# Tuning an antibody against a staphylococcal cyclophilin-like fold protein

The target is a cyclophilin-like fold protein from Staphylococcus, and the sequence used here may be one domain of it.

Target sequence: MELTMKEINNNEKYHNFSQNFSTNPQFMKQINKGDIMLYQDNCLVIFYKDFKTNIKYTPIGKINNMENLGIINHSSEITVSFKI

The binding site spans strands and loops, mixing aromatic and aliphatic side chains with amides and charged groups. The binder is an antibody Fv, made of a heavy-chain and a light-chain variable domain.

Starting design: VH: DVQLQESGPSLVKPSQTLSLTCSVTGDSVERRYWSWIRKFPGNRLEYMGFVDYNDGTYYNPSLKSRISITRDTSKNQYYLDLNSVTTEDTATYYCANYNLEYWGQGTLVTVSA VL: DIVLTQSPATLSVTPGNSVSLSCRASQSVDDFLHWYQQKSHESPRLLIKYADTLESGIPSRFSGSGSGTDFTLSINSVETEDFGMYFCQQTDTFPETFGGGTKLEIK

Computed backbone of the complex, before any changes:
Amino acid sequence: MELTMKEINNNEKYHNFSQNFSTNPQFMKQINKGDIMLYQDNCLVIFYKDFKTNIKYTPIGKINNMENLGIINHSSEITVSFKI
Amino acid sequence: DVQLQESGPSLVKPSQTLSLTCSVTGDSVERRYWSWIRKFPGNRLEYMGFVDYNDGTYYNPSLKSRISITRDTSKNQYYLDLNSVTTEDTATYYCANYNLEYWGQGTLVTVSA
Amino acid sequence: DIVLTQSPATLSVTPGNSVSLSCRASQSVDDFLHWYQQKSHESPRLLIKYADTLESGIPSRFSGSGSGTDFTLSINSVETEDFGMYFCQQTDTFPETFGGGTKLEIK
């Protein structure tokens, strides 16, 4: 599946779904580049920097290919392909 | 560079609503989360709350029923409304991004009859 | 709410000397403790984030240490531009809170 993702906070890209998902918000404290999270109940977030946060997320997964994350930092909008 | 500037009245009467605007330049208001902070006489700082990218709001419980933070992405601004003010709300009000990396210059609001 | 107690309230120092400012939390905040400088007629300026990480553009004479409940901001070889107020802030537990500040002044 392909998603168009927008920039937020200079450390993450997000996609808003039109539907809501089940959540298990956790205080992650440490975000690592490549982490994939759900913010609130409909916002998929991909992080491209390491940083600390007090925002809660529902953990989803992690990106397997890390070498392209630096390029993500330079774009306001990207398209991301997910393979399962 | 991101720059923030507060604007609004410097004098508000008790029981009225304090309304402030933060104008953002150098970035889009929709690309960050945005906060309001105030500094009381005597150097006490209070974190008031923030608005996220999806108009979700998070308010200090001490202000919960009185505070509203909103934004207008077409004007690149976000706002503070504080209802039913008293003289204890006299403070310098700052806008800032969520992580408090960029701050406005601050605006003194005096609440007095 | 988490109370942050800063000490001393006022610290007098001759430029060129080094100082340490204390911030103590009423309960553990892990390393979610940040330091700000505020000079007269200016807005606060972020110095140190997450106890020990220097913010971009801040001189290396500033450093932070500590975790849990006891935190220190250190300034090596104080310069005249460093005088002003210093605040700590915790972001571990909502609502976020600030310390009462330490005034750094010329001796």

All structures and outcomes here are computational predictions, and none comes from an assay. Residues are numbered sequentially along each chain, not by an antibody scheme. Each step modifies the best design so far, called the reference, and is compared with it.

## 1. What do light-chain Asp31Gly and Tyr50Glu do together?

Both original residues lie against target Lys52. Asp31 forms a salt bridge with it, and Tyr50 hydrogen-bonds to its backbone.

Result: The pair is predicted to weaken binding, so the starting design remains the reference. The variant cannot be placed reliably on the target. The new glutamate apparently fails to make up for what is removed, though the two effects cannot be separated here.

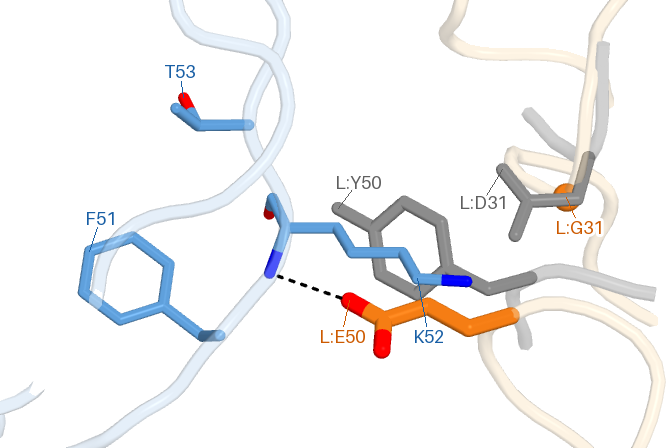
Light-chain Asp31Gly and Tyr50Glu near target Phe51, Lys52 and Thr53, with old side chains in gray, new ones in orange and target residues in blue. Each close-up shows one of several predicted models, with close polar atoms joined by dashes; the discussion ignores those that don't recur across predictions.

## 2. How does heavy-chain Tyr33Pro fare?

Tyr33, in CDR-H1, rests against target Ile8, Tyr39 and Ile55, while its backbone hydrogen-bonds to target Asn9.

Result: Proline ranks lower and is dropped, with no dependable model of the complex. It lacks both an aromatic ring and a backbone NH, so packing and hydrogen bonding could each suffer.

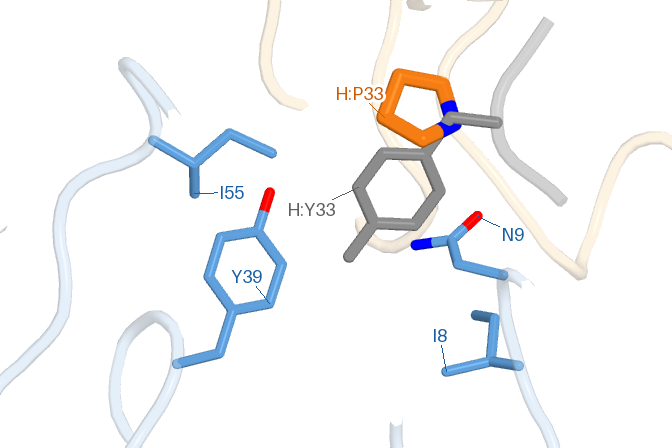
Heavy-chain Tyr33Pro among target Ile8, Asn9, Tyr39 and Ile55.

## 3. What happens with heavy-chain Tyr98Asn?

Tyr98, in CDR-H3, hydrogen-bonds to target Asn54 and leans on target Ile55.

Result: The substitution is expected to reduce affinity, and tyrosine stays. The new contacts are uncertain. Asparagine can form hydrogen bonds, but may be too short to reach the same partners.

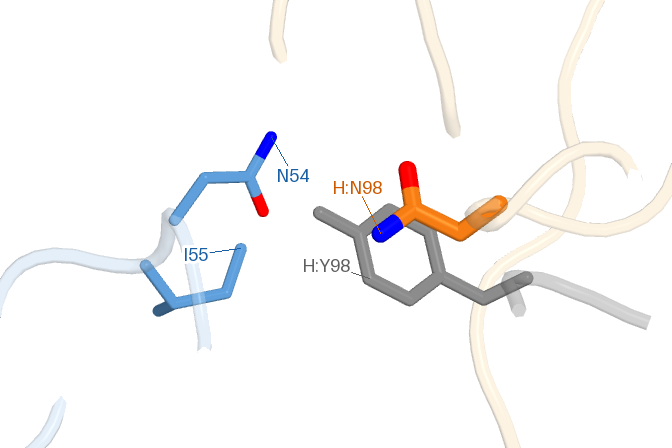
Heavy-chain Tyr98Asn beside target Asn54 and Ile55.

## 4. What does light-chain Tyr50Gly change?

This removes the CDR-L2 side chain that lies along target Lys52 and bonds to its backbone.

Result: The change is predicted to be damaging and is discarded. No trustworthy binding geometry emerges. The ring and hydroxyl probably help hold this target loop, although glycine's flexibility could also contribute.

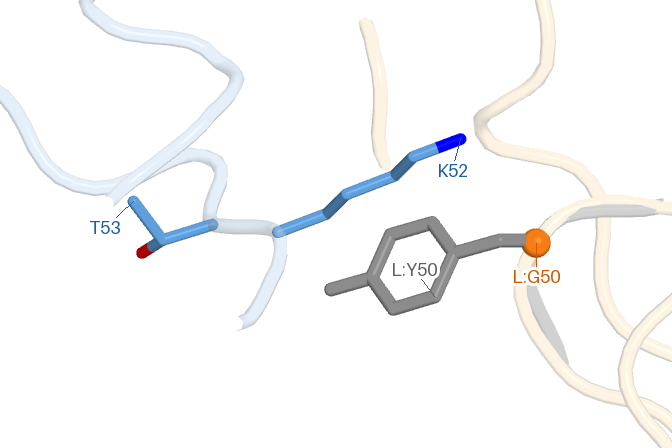
Light-chain Tyr50Gly, overlaid on the earlier design's pose, with target Lys52 and Thr53.

## 5. How does heavy-chain Tyr98Val compare?

A small, branched hydrophobe replaces the tyrosine that contacts target Asn54 and Ile55.

Result: Valine ranks lower, leaving the reference unchanged. Its placement is unresolved, but its side chain cannot hydrogen-bond to target Asn54 and probably has too little reach to compensate through packing.

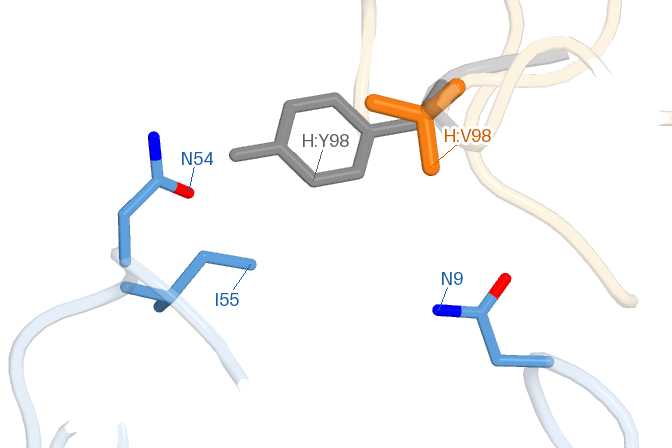
Heavy-chain Tyr98Val near target Asn9, Asn54 and Ile55.

## 6. What is the effect of light-chain Asp31Asn?

Asp31 touches target Lys52 and pairs with its charge. Asparagine is similar in shape but neutral.

Result: This substitution is predicted to weaken binding, so aspartate is retained. There is no reliable structure to inspect, but the close match in size points to the lost charge as the likely cause.

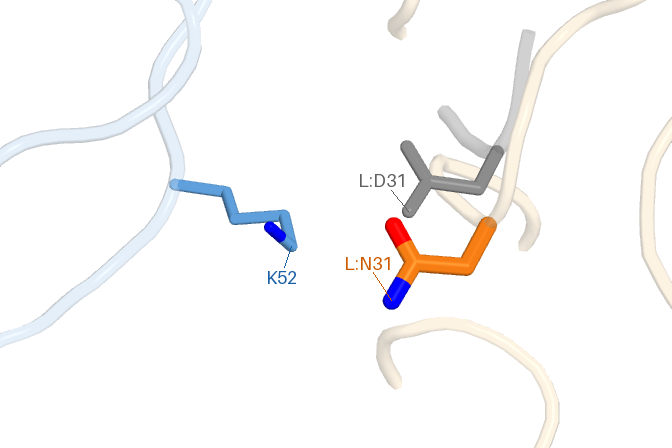
Light-chain Asp31Asn next to target Lys52.

## 7. What follows from light-chain Phe32His?

Phe32, in CDR-L1, nestles among target Phe27, Lys29, Lys52, Thr53 and Asn54.

Result: Histidine is expected to reduce affinity and is set aside. How this variant would sit on the target is unclear. A smaller, more polar ring may fill the space between these loops less well.

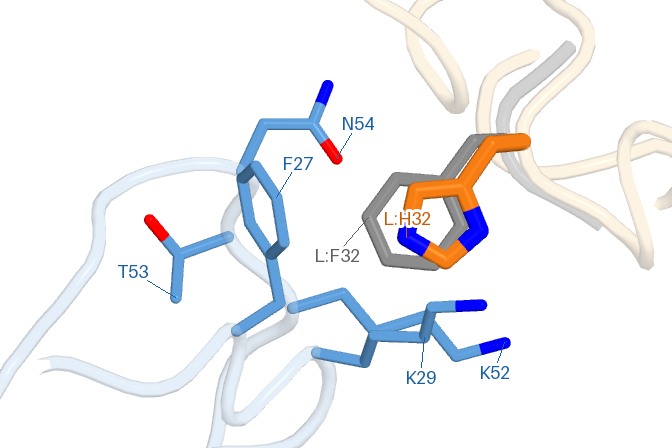
Light-chain Phe32His with target Phe27, Lys29, Lys52, Thr53 and Asn54.

## 8. How does heavy-chain Gly56Asn fare?

Gly56, in CDR-H2, only grazes target Gln40.

Result: The substitution is predicted to be advantageous, and this design becomes the reference. Asn56 still makes only marginal contact with target Gln40. Elsewhere, heavy-chain Tyr33 loses its packing against target Ile8 and Tyr39, and heavy-chain Asp52 loses a hydrogen bond to target Gln40. These contacts do not explain the gain.

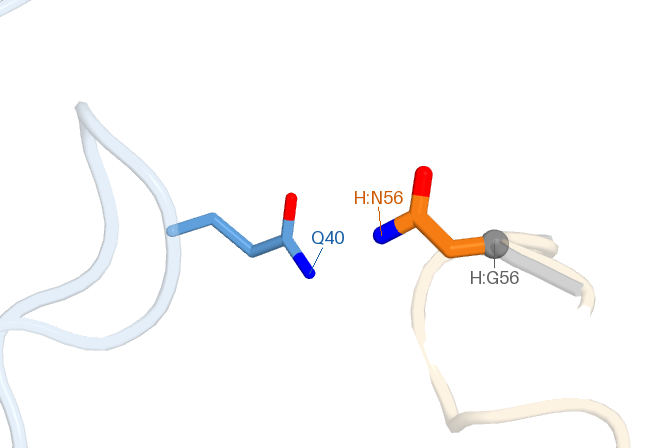
Heavy-chain Gly56Asn beside target Gln40.

## 9. What does heavy-chain Arg31Ser do?

In the reference, Arg31 forms a backbone-to-backbone hydrogen bond with target Asn9.

Result: Serine ranks lower and is not adopted. The backbone bond survives, so it cannot account for the difference. Arginine touches target Glu7 in the starting model, and its length or positive charge may be useful near that acid.

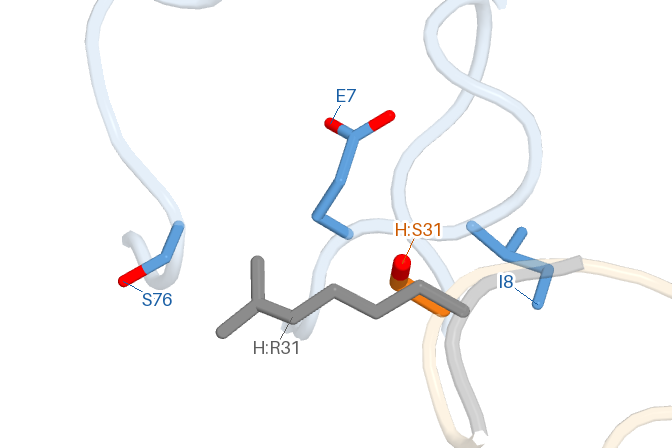
Heavy-chain Arg31Ser near target Glu7, Ile8 and Ser76.

## 10. What happens with heavy-chain Tyr98Trp?

A larger aromatic replaces the tyrosine that bonds to target Asn54 and rests on target Ile55.

Result: Tryptophan is predicted to be severely damaging and is rejected. The complex cannot be modelled with confidence. The rigid double ring may be too broad for this spot, or may hold its hydrogen-bond donor away from target Asn54.

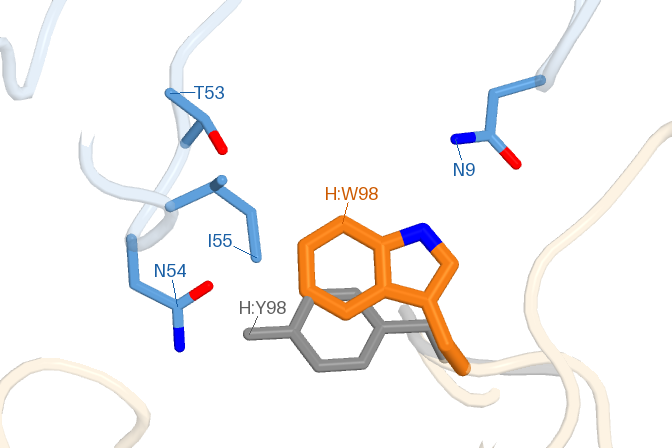
Heavy-chain Tyr98Trp with target Asn9, Thr53, Asn54 and Ile55.

## 11. How do heavy-chain Glu30Phe and light-chain Thr91Asn combine?

Heavy-chain Glu30 just brushes target Ile8. Light-chain Thr91 hydrogen-bonds through its backbone to target Asn54.

Result: The pair ranks far lower, and neither substitution is kept. No clear binding arrangement is found. An exposed phenylalanine or a disturbed CDR-L3 backbone could be responsible, but the step does not distinguish them.

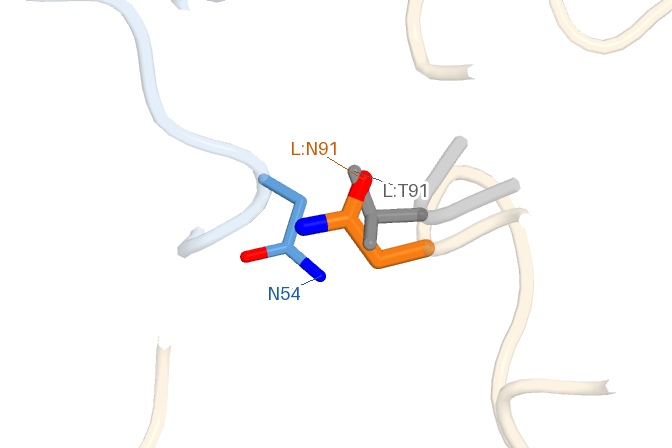
Light-chain Thr91Asn beside target Asn54.

## 12. What does heavy-chain Arg32His change?

Arg32 makes glancing contact with target Ile8, Asn9 and Asn10.

Result: The substitution is expected to reduce affinity, so arginine stays. Histidine skims the same residues, and heavy-chain Tyr33 even regains its packing against target Ile8. The contacts offer no clear reason for the decline.

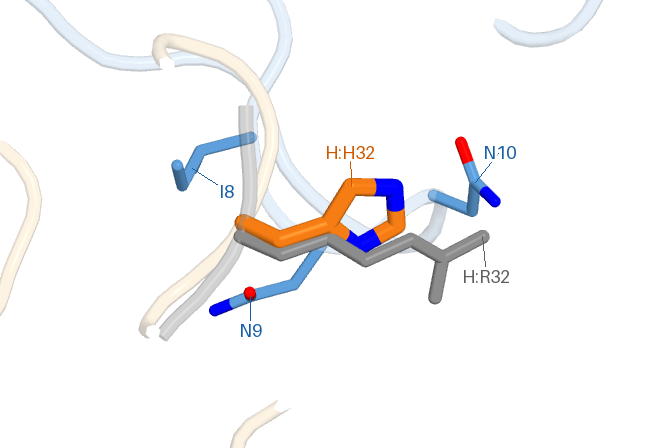
Heavy-chain Arg32His alongside target Ile8, Asn9 and Asn10.

## 13. What comes of light-chain Phe32Asn with Tyr50Asp?

In the reference, Phe32 touches target Lys29, Lys52, Thr53 and Asn54. Tyr50 lies against target Lys52 and bonds to its backbone.

Result: Together they are predicted to weaken binding greatly, and the reference stands. The new contacts cannot be assigned. Two short polar side chains probably cannot replace the surface of two rings, even with an added negative charge near a lysine.

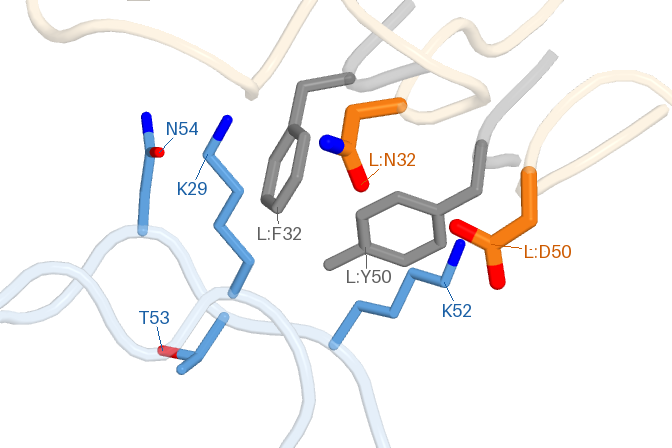
Light-chain Phe32Asn and Tyr50Asp with target Lys29, Lys52, Thr53 and Asn54.

## 14. How do heavy-chain Arg32His and light-chain Phe32Asp fare together?

The arginine lightly touches target Ile8, Asn9 and Asn10. The phenylalanine sits against target Lys29, Lys52, Thr53 and Asn54.

Result: This combination ranks far lower and is dropped, without a credible bound structure. Arg32His alone costs less in step 12, which suggests that Phe32Asp adds to the damage, probably by trading broad packing for a charge that is costly to bury.

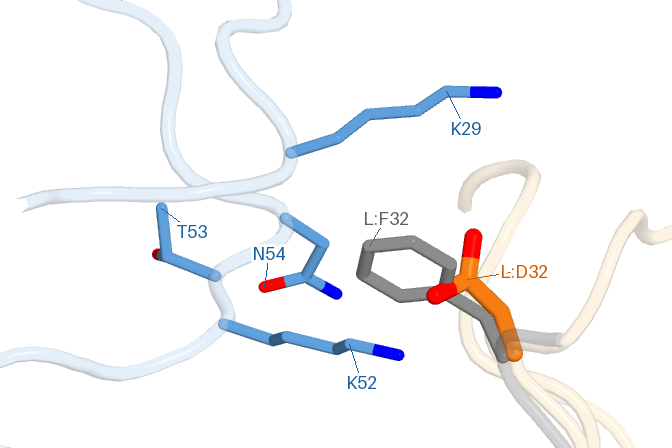
Light-chain Phe32Asp, overlaid on the earlier design's pose, with target Lys29, Lys52, Thr53 and Asn54.

## 15. What is the effect of light-chain Asp92Tyr?

Asp92, in CDR-L3, forms a salt bridge with target Lys29.

Result: Tyrosine is expected to enhance affinity and joins heavy-chain Asn56 in the new reference. The salt bridge is gone, and the ring lies against target Phe27 and Lys29. Lysine's long hydrocarbon stem and a nearby aromatic plausibly make a good packing surface. Light-chain Asp30, which also pairs with target Lys29 in the starting model, may make the second acid dispensable.

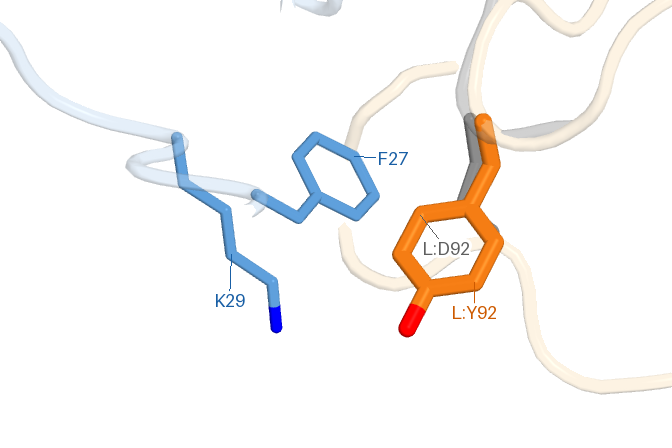
Light-chain Asp92Tyr beside target Phe27 and Lys29.

## 16. How does heavy-chain Asp52His compare?

Asp52, in CDR-H2, touches target Tyr39 and hydrogen-bonds to it.

Result: Histidine is predicted to be damaging and is not carried forward. It keeps both interactions and also reaches target Ile55. Heavy-chain Tyr33 gains packing against target Ile8, and both it and heavy-chain Tyr53 gain hydrogen bonds to target Glu12.

However, heavy-chain Tyr58 loses its bond to target Gln40, and heavy-chain Tyr98 loses packing against target Asn54. Those losses, or the missing negative charge, may outweigh the additions.

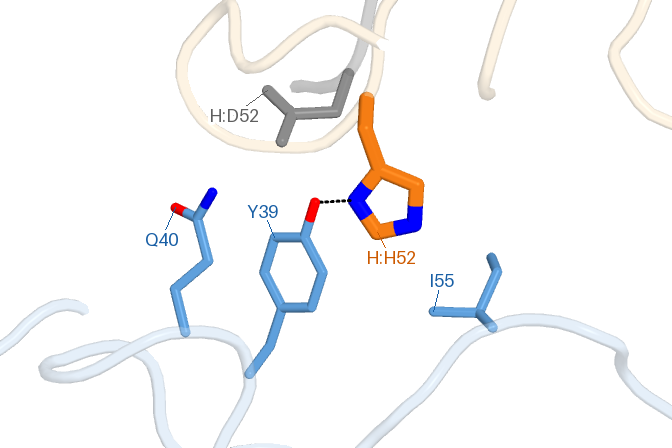
Heavy-chain Asp52His near target Tyr39, Gln40 and Ile55.

## 17. What do heavy-chain Tyr53His and Tyr98Lys do together?

Tyr53 rests on target Ile8, Tyr14, Tyr39 and Cys43. Tyr98 lies against target Asn54 and Ile55 and hydrogen-bonds to the former.

Result: The pair is predicted to strengthen binding and becomes the reference. His53 keeps its contacts with target Ile8, Tyr14 and Tyr39 but not Cys43. Lys98 preserves the bond to target Asn54 and the packing against Ile55, while heavy-chain Tyr33 regains contact with target Ile8.

Lysine may offer the reach that asparagine and valine lack, without tryptophan's bulk. Neither substitution is tested alone, so the credit belongs to the pair.

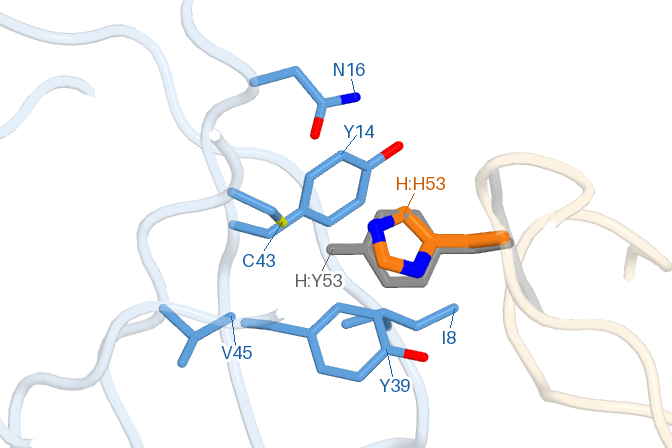
Heavy-chain Tyr53His among target Ile8, Tyr14, Asn16, Tyr39, Cys43 and Val45.

## The resulting design

The best design is the one from step 17, carrying heavy-chain Tyr53His, Gly56Asn and Tyr98Lys with light-chain Asp92Tyr. It ranks far higher than the starting design, and its interface is predicted with confidence.

Final design: VH: DVQLQESGPSLVKPSQTLSLTCSVTGDSVERRYWSWIRKFPGNRLEYMGFVDHNDNTYYNPSLKSRISITRDTSKNQYYLDLNSVTTEDTATYYCANKNLEYWGQGTLVTVSA VL: DIVLTQSPATLSVTPGNSVSLSCRASQSVDDFLHWYQQKSHESPRLLIKYADTLESGIPSRFSGSGSGTDFTLSINSVETEDFGMYFCQQTYTFPETFGGGTKLEIK

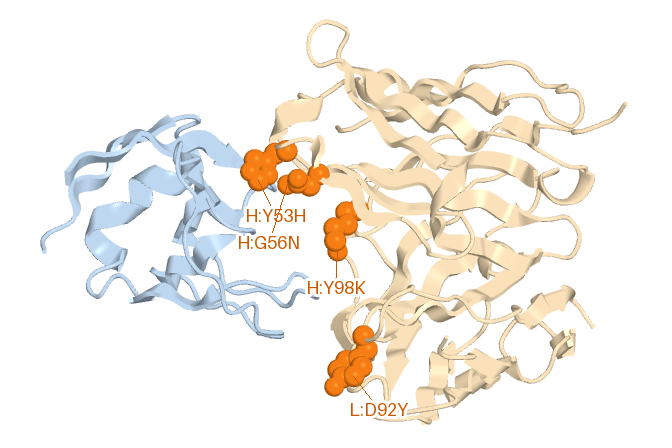
The whole final complex, with the target in pale blue, the binder in pale orange and side chains that differ from the start as orange spheres.

## What this target wants from a binder

On the light chain, the predictions favor aromatic rings against the target's lysine-bearing loops, supported by acids. Phe32, Tyr50 and Tyr92 supply the packing, while Asp30 and Asp31 pair with target Lys29 and Lys52, respectively.

Target Asn54 links the two chains, forming hydrogen bonds with light-chain Glu96, the light-chain Thr91 backbone and heavy-chain residue 98. That last position appears to need a long side chain with a polar tip that can also lie against target Ile55, as tyrosine and lysine do.

Elsewhere on the heavy chain, the models favor Arg31 and Tyr33 along target residues 7 to 9, Asp52 and Tyr58 bonding to target Tyr39, and a ring at position 53 against target Ile8, Tyr14 and Tyr39. They also prefer heavy-chain Arg32 and Asn56, for reasons the contacts do not reveal.

The predictions argue against replacing light-chain Phe32 or Tyr50 with smaller residues, or neutralizing light-chain Asp31. On the heavy chain, they disfavor serine at 31, proline at 33, histidine at 32 or 52, and short or very bulky side chains at 98.